Side-chain swaps in an antibody Fv against a DUF3601 domain-containing protein

Target, a DUF3601 domain-containing protein from Bacillales (possibly a single domain of it): MHEQVVNRQPITHIEQKIGAIEKHTEQYKTDMMLYRDRIDIDGDSYPIAEVFDISYRYKENEVGFLYLHTSHGVRSYYITENPESFISSFREVEQK

Starting Fv, with heavy (HC) and light (LC) chains each numbered sequentially: VH: EVQLVESGGGLVQPGGSLRLSCAASGFTISDYYIHWVRKAPGKGLEWVARINPDSGSTRYADSVKGRFTISADTSKNTAYLQMNSLRAEDTAVYYCSRSDFARGNIIDYWGQGTLVTVSS VL: DIQMTQSPSSLSASVGDRVTITCRASQDISSYLAWYQEKPGKAPKLLIYSASTLQSGVPSRFSGSRSGTDFTLTISSLQPEDFATYYCQQTLKSPPTFGQGTKVEIK

Modelled complex:
Amino acid sequence: MHEQVVNRQPITHIEQKIGAIEKHTEQYKTDMMLYRDRIDIDGDSYPIAEVFDISYRYKENEVGFLYLHTSHGVRSYYITENPESFISSFREVEQK
Amino acid sequence: EVQLVESGGGLVQPGGSLRLSCAASGFTISDYYIHWVRKAPGKGLEWVARINPDSGSTRYADSVKGRFTISADTSKNTAYLQMNSLRAEDTAVYYCSRSDFARGNIIDYWGQGTLVTVSS
Amino acid sequence: DIQMTQSPSSLSASVGDRVTITCRASQDISSYLAWYQEKPGKAPKLLIYSASTLQSGVPSRFSGSRSGTDFTLTISSLQPEDFATYYCQQTLKSPPTFGQGTKVEIK
């Protein structure tokens, strides 16, 4: 193990599950993990070259949104922490 | 020393249930993804499920969705696979394995496996 | 799901032979591919990850390469302990699917 996390952004996944009797929604928290060559989200890897942009809507004390713009479409996540530090780190890694 | 020890395999009738255990030692399971991978007689490896024991997030192969449940008890450093509505095609050796969070799906250690036989 | 097509299904070789095994991904997976070795009665073992990075403790006669969505495992000089079944696995996204395996048998 020699990969170092450059930065991380707490996010919330919302997932609909169909149980034996009824449909229900599950929420779970994880980190969006920035490495020098990729972003990892819950075990899925997004190489930096495939991530075109990260945008967001966030106000203090409110649930916000973060948008990951990839070559395979836009992925949306809920956030409760300011993503500016994470995005700044992404910009630095991207220029390399 | 990293070890993963599976237990709970056995003979079960179609439609039955079985719970597999994976006792980990030499590392803390909340620092790793824990996977179940199976190998049916005469066939290759098939990934079954994964859990992040820290967050509780789970993923399943389509062939087992709705029938199998992966879980973890971090206080016991143990992962589990609850298998319900078992079918003959679920007959396999089931391996517990792990992957480093930084390596994602790259499996660096495997247990020795436990045999599940689903037969009338 | 990303499908991994591995070839050949089996091959026969002699000690000292150069052996190559190929694996093709159904879509771009960058270099997110691992190779495993499985011997009868034993758990699989990681050989190579990230297409070409050798796992610690694995002999240097093993190597991996990538060309687009085609991946190759090479054993430069086959040894008696290398008779086994080899699997590729894409490691990019769940489900992290395996190839069907290649059995390397003694000639």

All structures and outcomes here are computed predictions, and none has been confirmed by experiment.

The first candidate is LC Y32->P in CDR-L1, where the tyrosine rests against target R38 and S45. With this swap, the binder likely ranks below the starting design, which remains the current lead. No reliable binding pose emerges, probably because proline cannot replace the ring's packing surface.

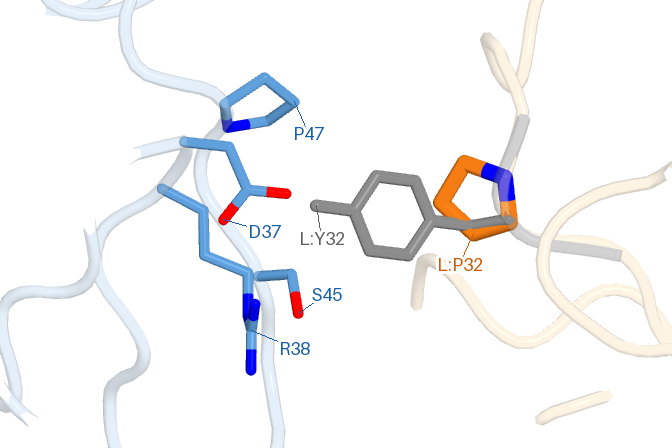
LC Y32->P laid onto the earlier pose, with the old side chain gray, the new one orange, and target D37, R38, S45 and P47 blue. Here and below, any dashes link polar atoms that lie close in one sampled model; the discussion ignores those that don't recur across predictions.

HC A102->H changes a CDR-H3 alanine that touches target Y35 and hydrogen-bonds through its backbone to target R38. The prediction is an improvement, and this candidate becomes the current lead. Histidine keeps both contacts and adds a hydrogen bond to Y35, the likely source of the gain.

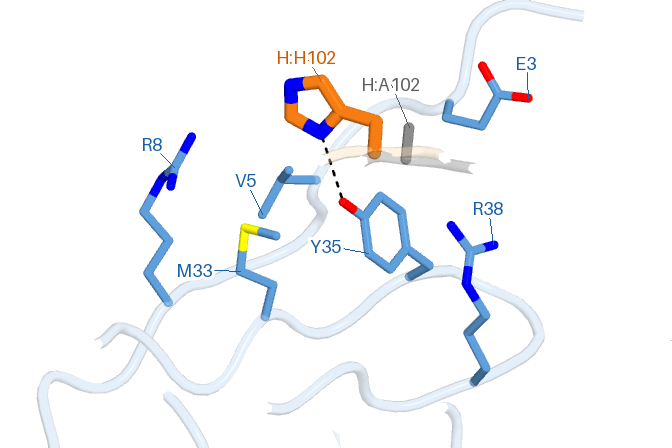
HC A102->H with target residues including M33, Y35 and R38.

LC L92->Y replaces a CDR-L3 leucine that lies against target S45 and P47 and pairs backbone to backbone with S45. This candidate is predicted to bind much like the current lead and is not kept. Tyrosine preserves those contacts and adds a hydrogen bond to target E50, which may do little more than replace bonds to water.

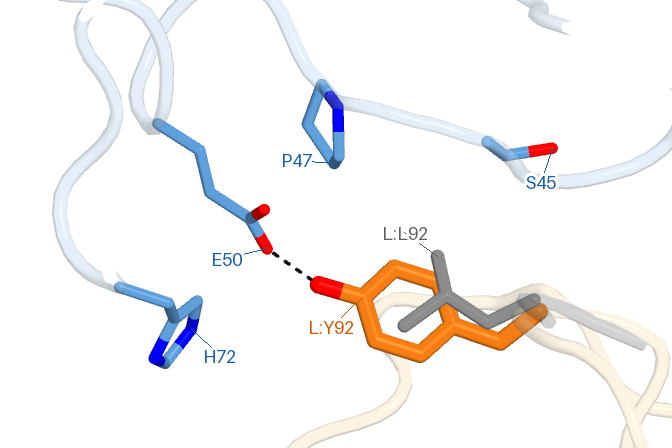
LC L92->Y with target S45, P47, E50 and H72.

HC N105->D alters a CDR-H3 asparagine that hydrogen-bonds to the backbone of target G43. Predicted affinity falls far below that of the current lead. The binder cannot be placed with confidence, plausibly because the new negative charge is repelled by target D42 and D44.

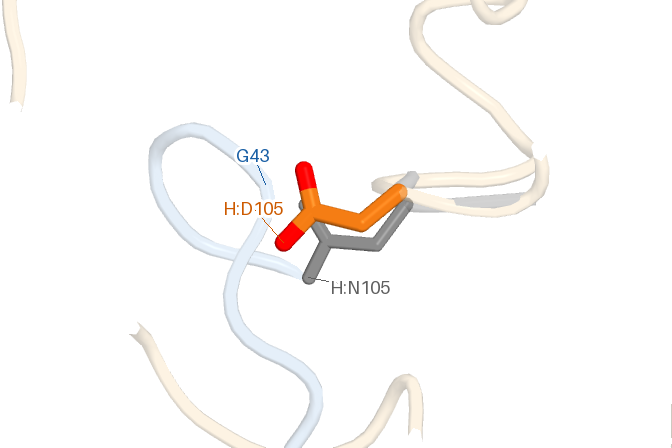
HC N105->D laid onto the earlier pose, with target G43.

HC H102->Y exchanges the histidine that bonds to target Y35 and R38. With tyrosine here, the binder likely ranks below the current lead. The pose shifts, the tyrosine only grazes target G73, and HC Y33 stops packing against target D42. The larger ring may not fit where histidine does.

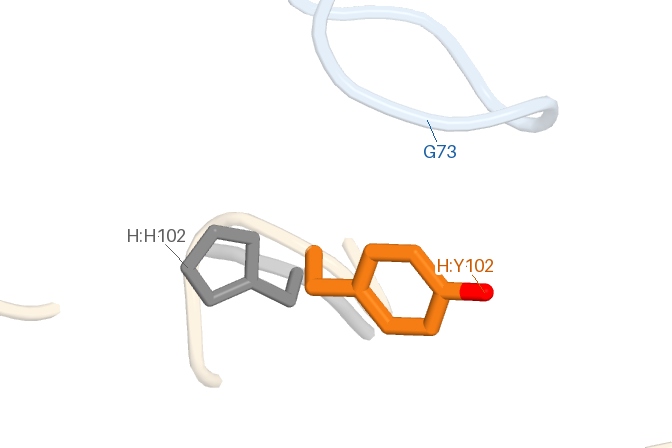
HC H102->Y with target G73, the old binder laid onto the new pose.

HC Y33->L replaces a CDR-H1 tyrosine that covers target D42 and G43 and hydrogen-bonds to the G43 backbone. The modelled result is a large regression from the current lead. The binder docks differently, and leucine finds no lasting contact. Holding this target loop seems to take the flat ring, its hydroxyl or both.

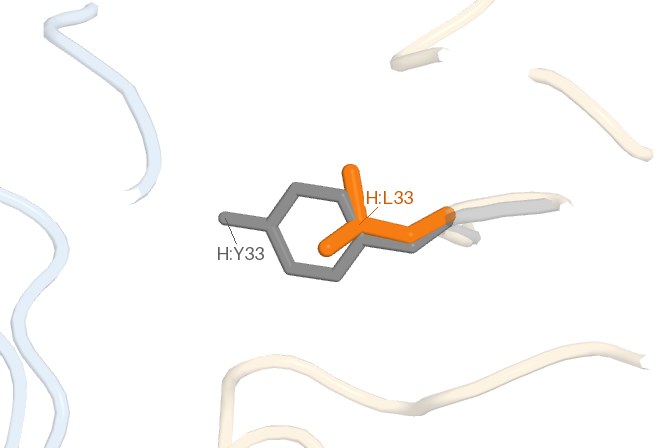
HC Y33->L, the old binder laid onto the new pose, with no target residue near enough to draw.

LC S94->E changes a CDR-L3 serine whose backbone hydrogen-bonds to target D44. This candidate is expected to bind far more loosely than the current lead. It yields no dependable pose, and the likely cause is a carboxylate brought close to target D42 and D44.

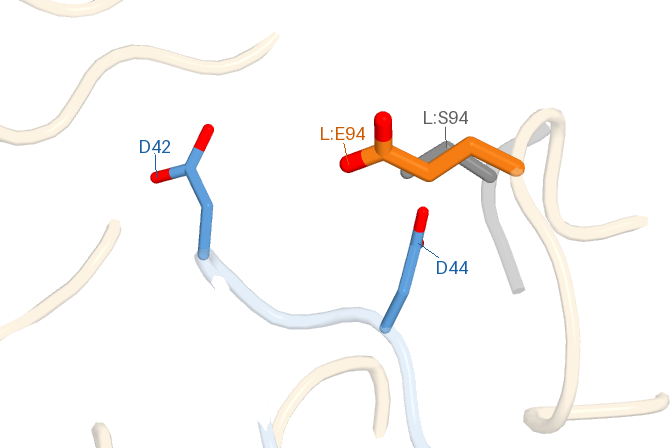
LC S94->E laid onto the earlier pose, with target D42 and D44.

HC S55->Y enlarges a CDR-H2 serine that only brushes target K29. Predicted affinity increases, making this the current lead. Tyrosine lies along target K29 and T30 and hydrogen-bonds to D31. The added hold on this strand apparently outweighs the loss of a salt bridge between HC R50 and target D42.

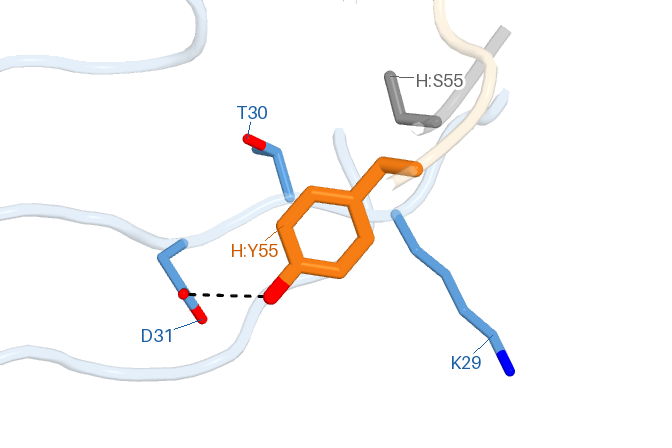
HC S55->Y with target K29, T30 and D31.

HC Y33->N puts a short amide in place of the tyrosine on target D42 and G43. With it, the binder likely ranks far below the current lead. No trustworthy pose is found. Asparagine can form hydrogen bonds but presumably lacks the ring's reach and surface.

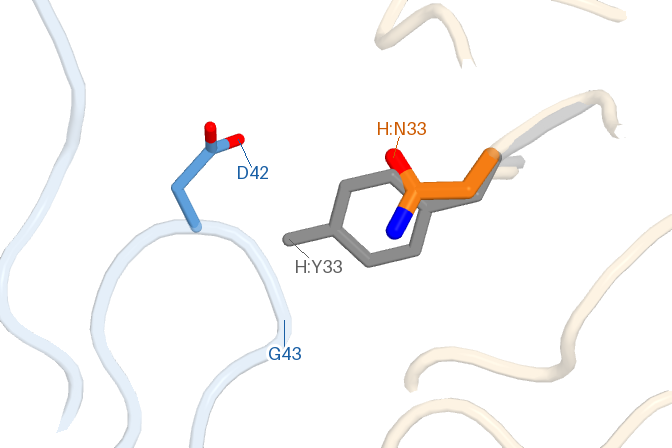
HC Y33->N laid onto the earlier pose, with target D42 and G43.

HC Y33->Q brings a longer amide to the same contact with target D42 and G43. The prediction is again a large step down from the current lead. The pose is unresolved, suggesting that a flexible polar chain cannot stand in for the rigid ring.

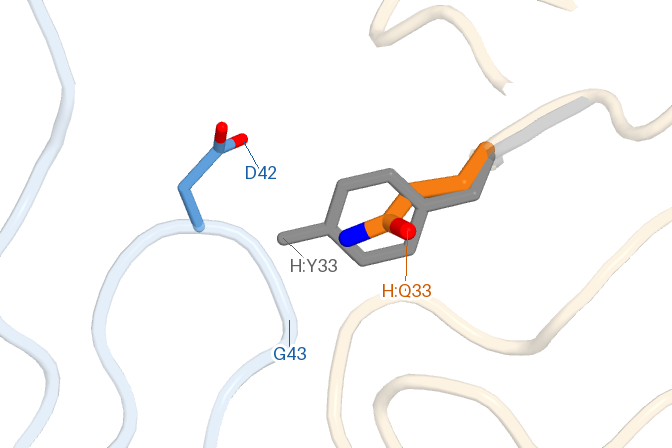
HC Y33->Q laid onto the earlier pose, with target D42 and G43.

LC Y32->A trims the tyrosine that now sits against target M1, R38 and S45. This candidate is modelled to bind more loosely than the current lead. Alanine makes no consistent contact, and a new salt bridge from LC K93 to target E50 apparently cannot make up for the missing ring.

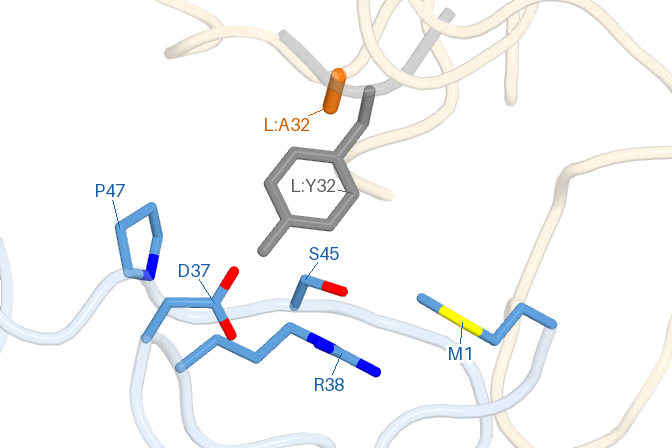
LC Y32->A with target M1, D37, R38, S45 and P47.

HC R103->H replaces a CDR-H3 arginine that leans on target E3 and forms a salt bridge with it. Affinity is expected to stay about level, so the current lead stands. Histidine packs against target M1 and E3. HC R50 takes over the bridge to target D44 from HC R59, which engages target E15 and Y28 instead. These gains and losses may cancel.

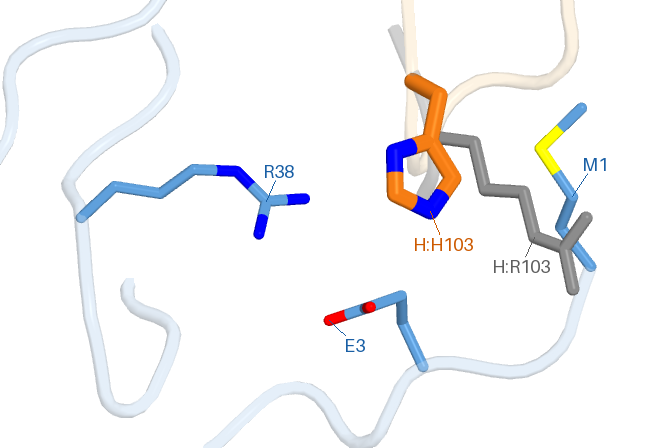
HC R103->H with target M1, E3 and R38.

LC K93->H changes a CDR-L3 lysine that lies against target D44 and Y46 and hydrogen-bonds to the S45 backbone. The binder likely ranks alongside the current lead, and the swap is not kept. Histidine retains the S45 and Y46 contacts. Its lost packing on D44 may be offset as HC R50 bridges to that residue and HC R59 bonds to target Y28.

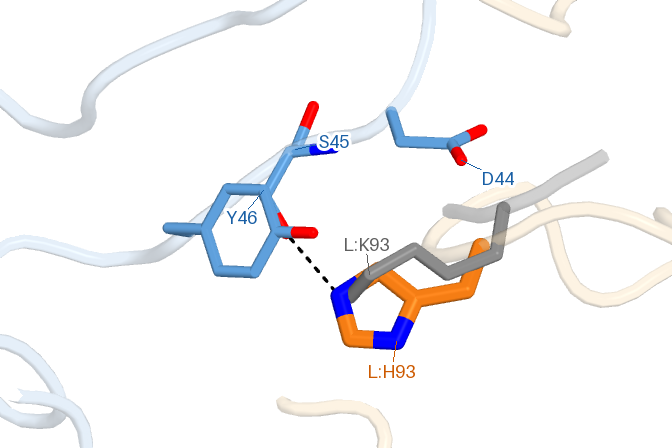
LC K93->H with target D44, S45 and Y46.

HC N105->H replaces the asparagine bonded to the backbone of target G43. The prediction shows no real change, and the current lead stays. Histidine keeps that bond, packs against G43 and bonds to target D44, while HC R50 regains its bridge to target D42. Possibly balancing this, LC S94 loses a hydrogen bond to D44, and HC R103 presses against the like-charged target R38.

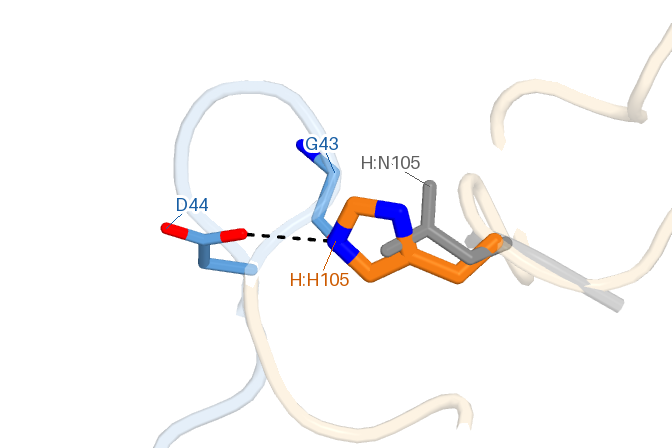
HC N105->H with target G43 and D44.

HC Y55->R exchanges the tyrosine that spans target K29, T30 and D31. Predicted binding is about as tight as in the current lead, which keeps its tyrosine. Arginine forms a salt bridge with D31, perhaps compensating for the lost packing and for a hydrogen bond lost between HC N105 and target G43.

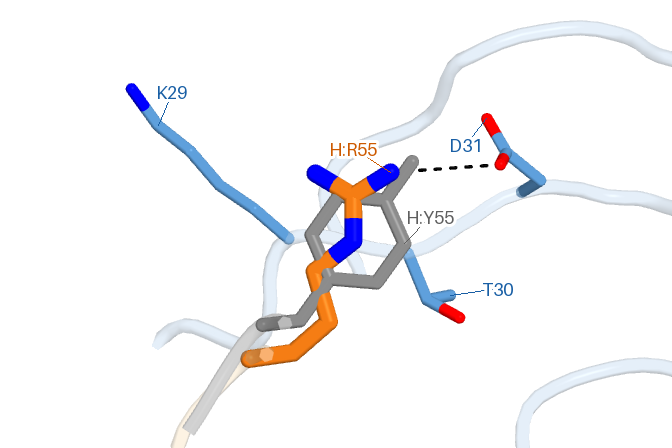
HC Y55->R with target K29, T30 and D31.

HC R59->E reverses the charge of a CDR-H2 arginine salt-bridged to target D44. Affinity is predicted to drop far below that of the current lead. No convincing pose remains, most likely because attraction to the acidic patch turns into repulsion.

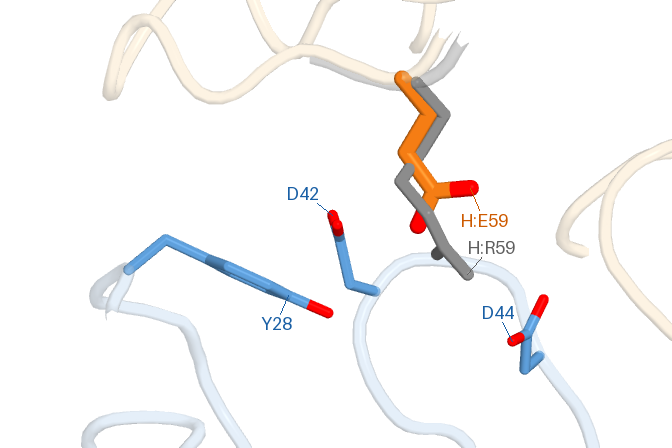
HC R59->E laid onto the earlier pose, with target Y28, D42 and D44.

LC K93->R replaces the lysine that contacts target D44, S45 and Y46. With this swap, the binder likely ranks above the current lead and takes its place. Arginine keeps those contacts and adds a salt bridge to target E50, although HC N105 loses its bond to target G43. Carrying the positive charge farther out probably explains the gain.

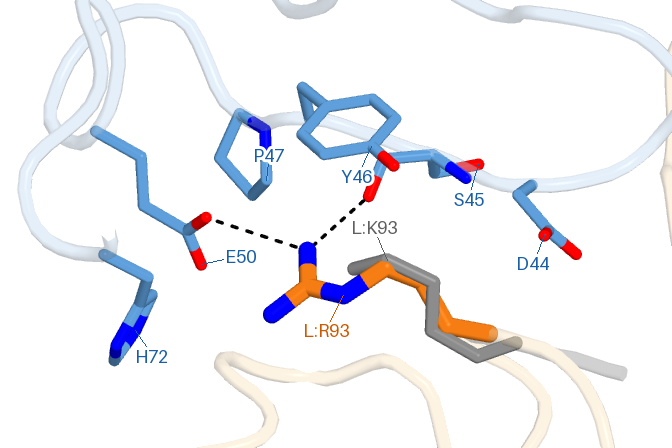
LC K93->R with target residues including D44, S45, Y46 and E50.

The best design overall carries HC S55->Y/HC A102->H/LC K93->R. It is predicted to rank far above the starting design, with moderate confidence in its modelled interface.

Final sequence: VH: EVQLVESGGGLVQPGGSLRLSCAASGFTISDYYIHWVRKAPGKGLEWVARINPDYGSTRYADSVKGRFTISADTSKNTAYLQMNSLRAEDTAVYYCSRSDFHRGNIIDYWGQGTLVTVSS VL: DIQMTQSPSSLSASVGDRVTITCRASQDISSYLAWYQEKPGKAPKLLIYSASTLQSGVPSRFSGSRSGTDFTLTISSLQPEDFATYYCQQTLRSPPTFGQGTKVEIK

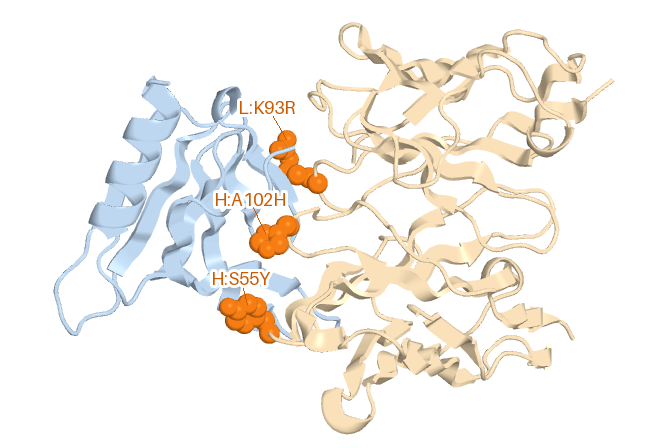
The final complex, with the target pale blue, the binder pale orange and the side chains that differ from the start as orange spheres.

The predictions favor a binder that meets target D42, G43 and D44 with a tyrosine and positive charge. HC Y33 covers the loop, HC R50 and R59 pair with the aspartates, and HC S57 and LC S94 add hydrogen bonds. Alongside them, LC Y32 supplies aromatic packing against target M1, R38 and S45, and the backbone of LC 92 pairs with S45.

Around this core, the favored side chains reach a polar partner: histidine at HC 102 for target Y35, tyrosine or arginine at HC 55 for target D31, and arginine at LC 93 for target E50. An extra bond does not guarantee a gain, however. Tyrosine at LC 92 and histidine at HC 105 are merely tolerated, as is histidine at HC 103 or LC 93.

The predictions most strongly disfavor acidic residues at HC 59, HC 105 or LC 94, and leucine or an amide in place of HC Y33. They also weigh against removing the LC Y32 ring or enlarging HC H102 to tyrosine.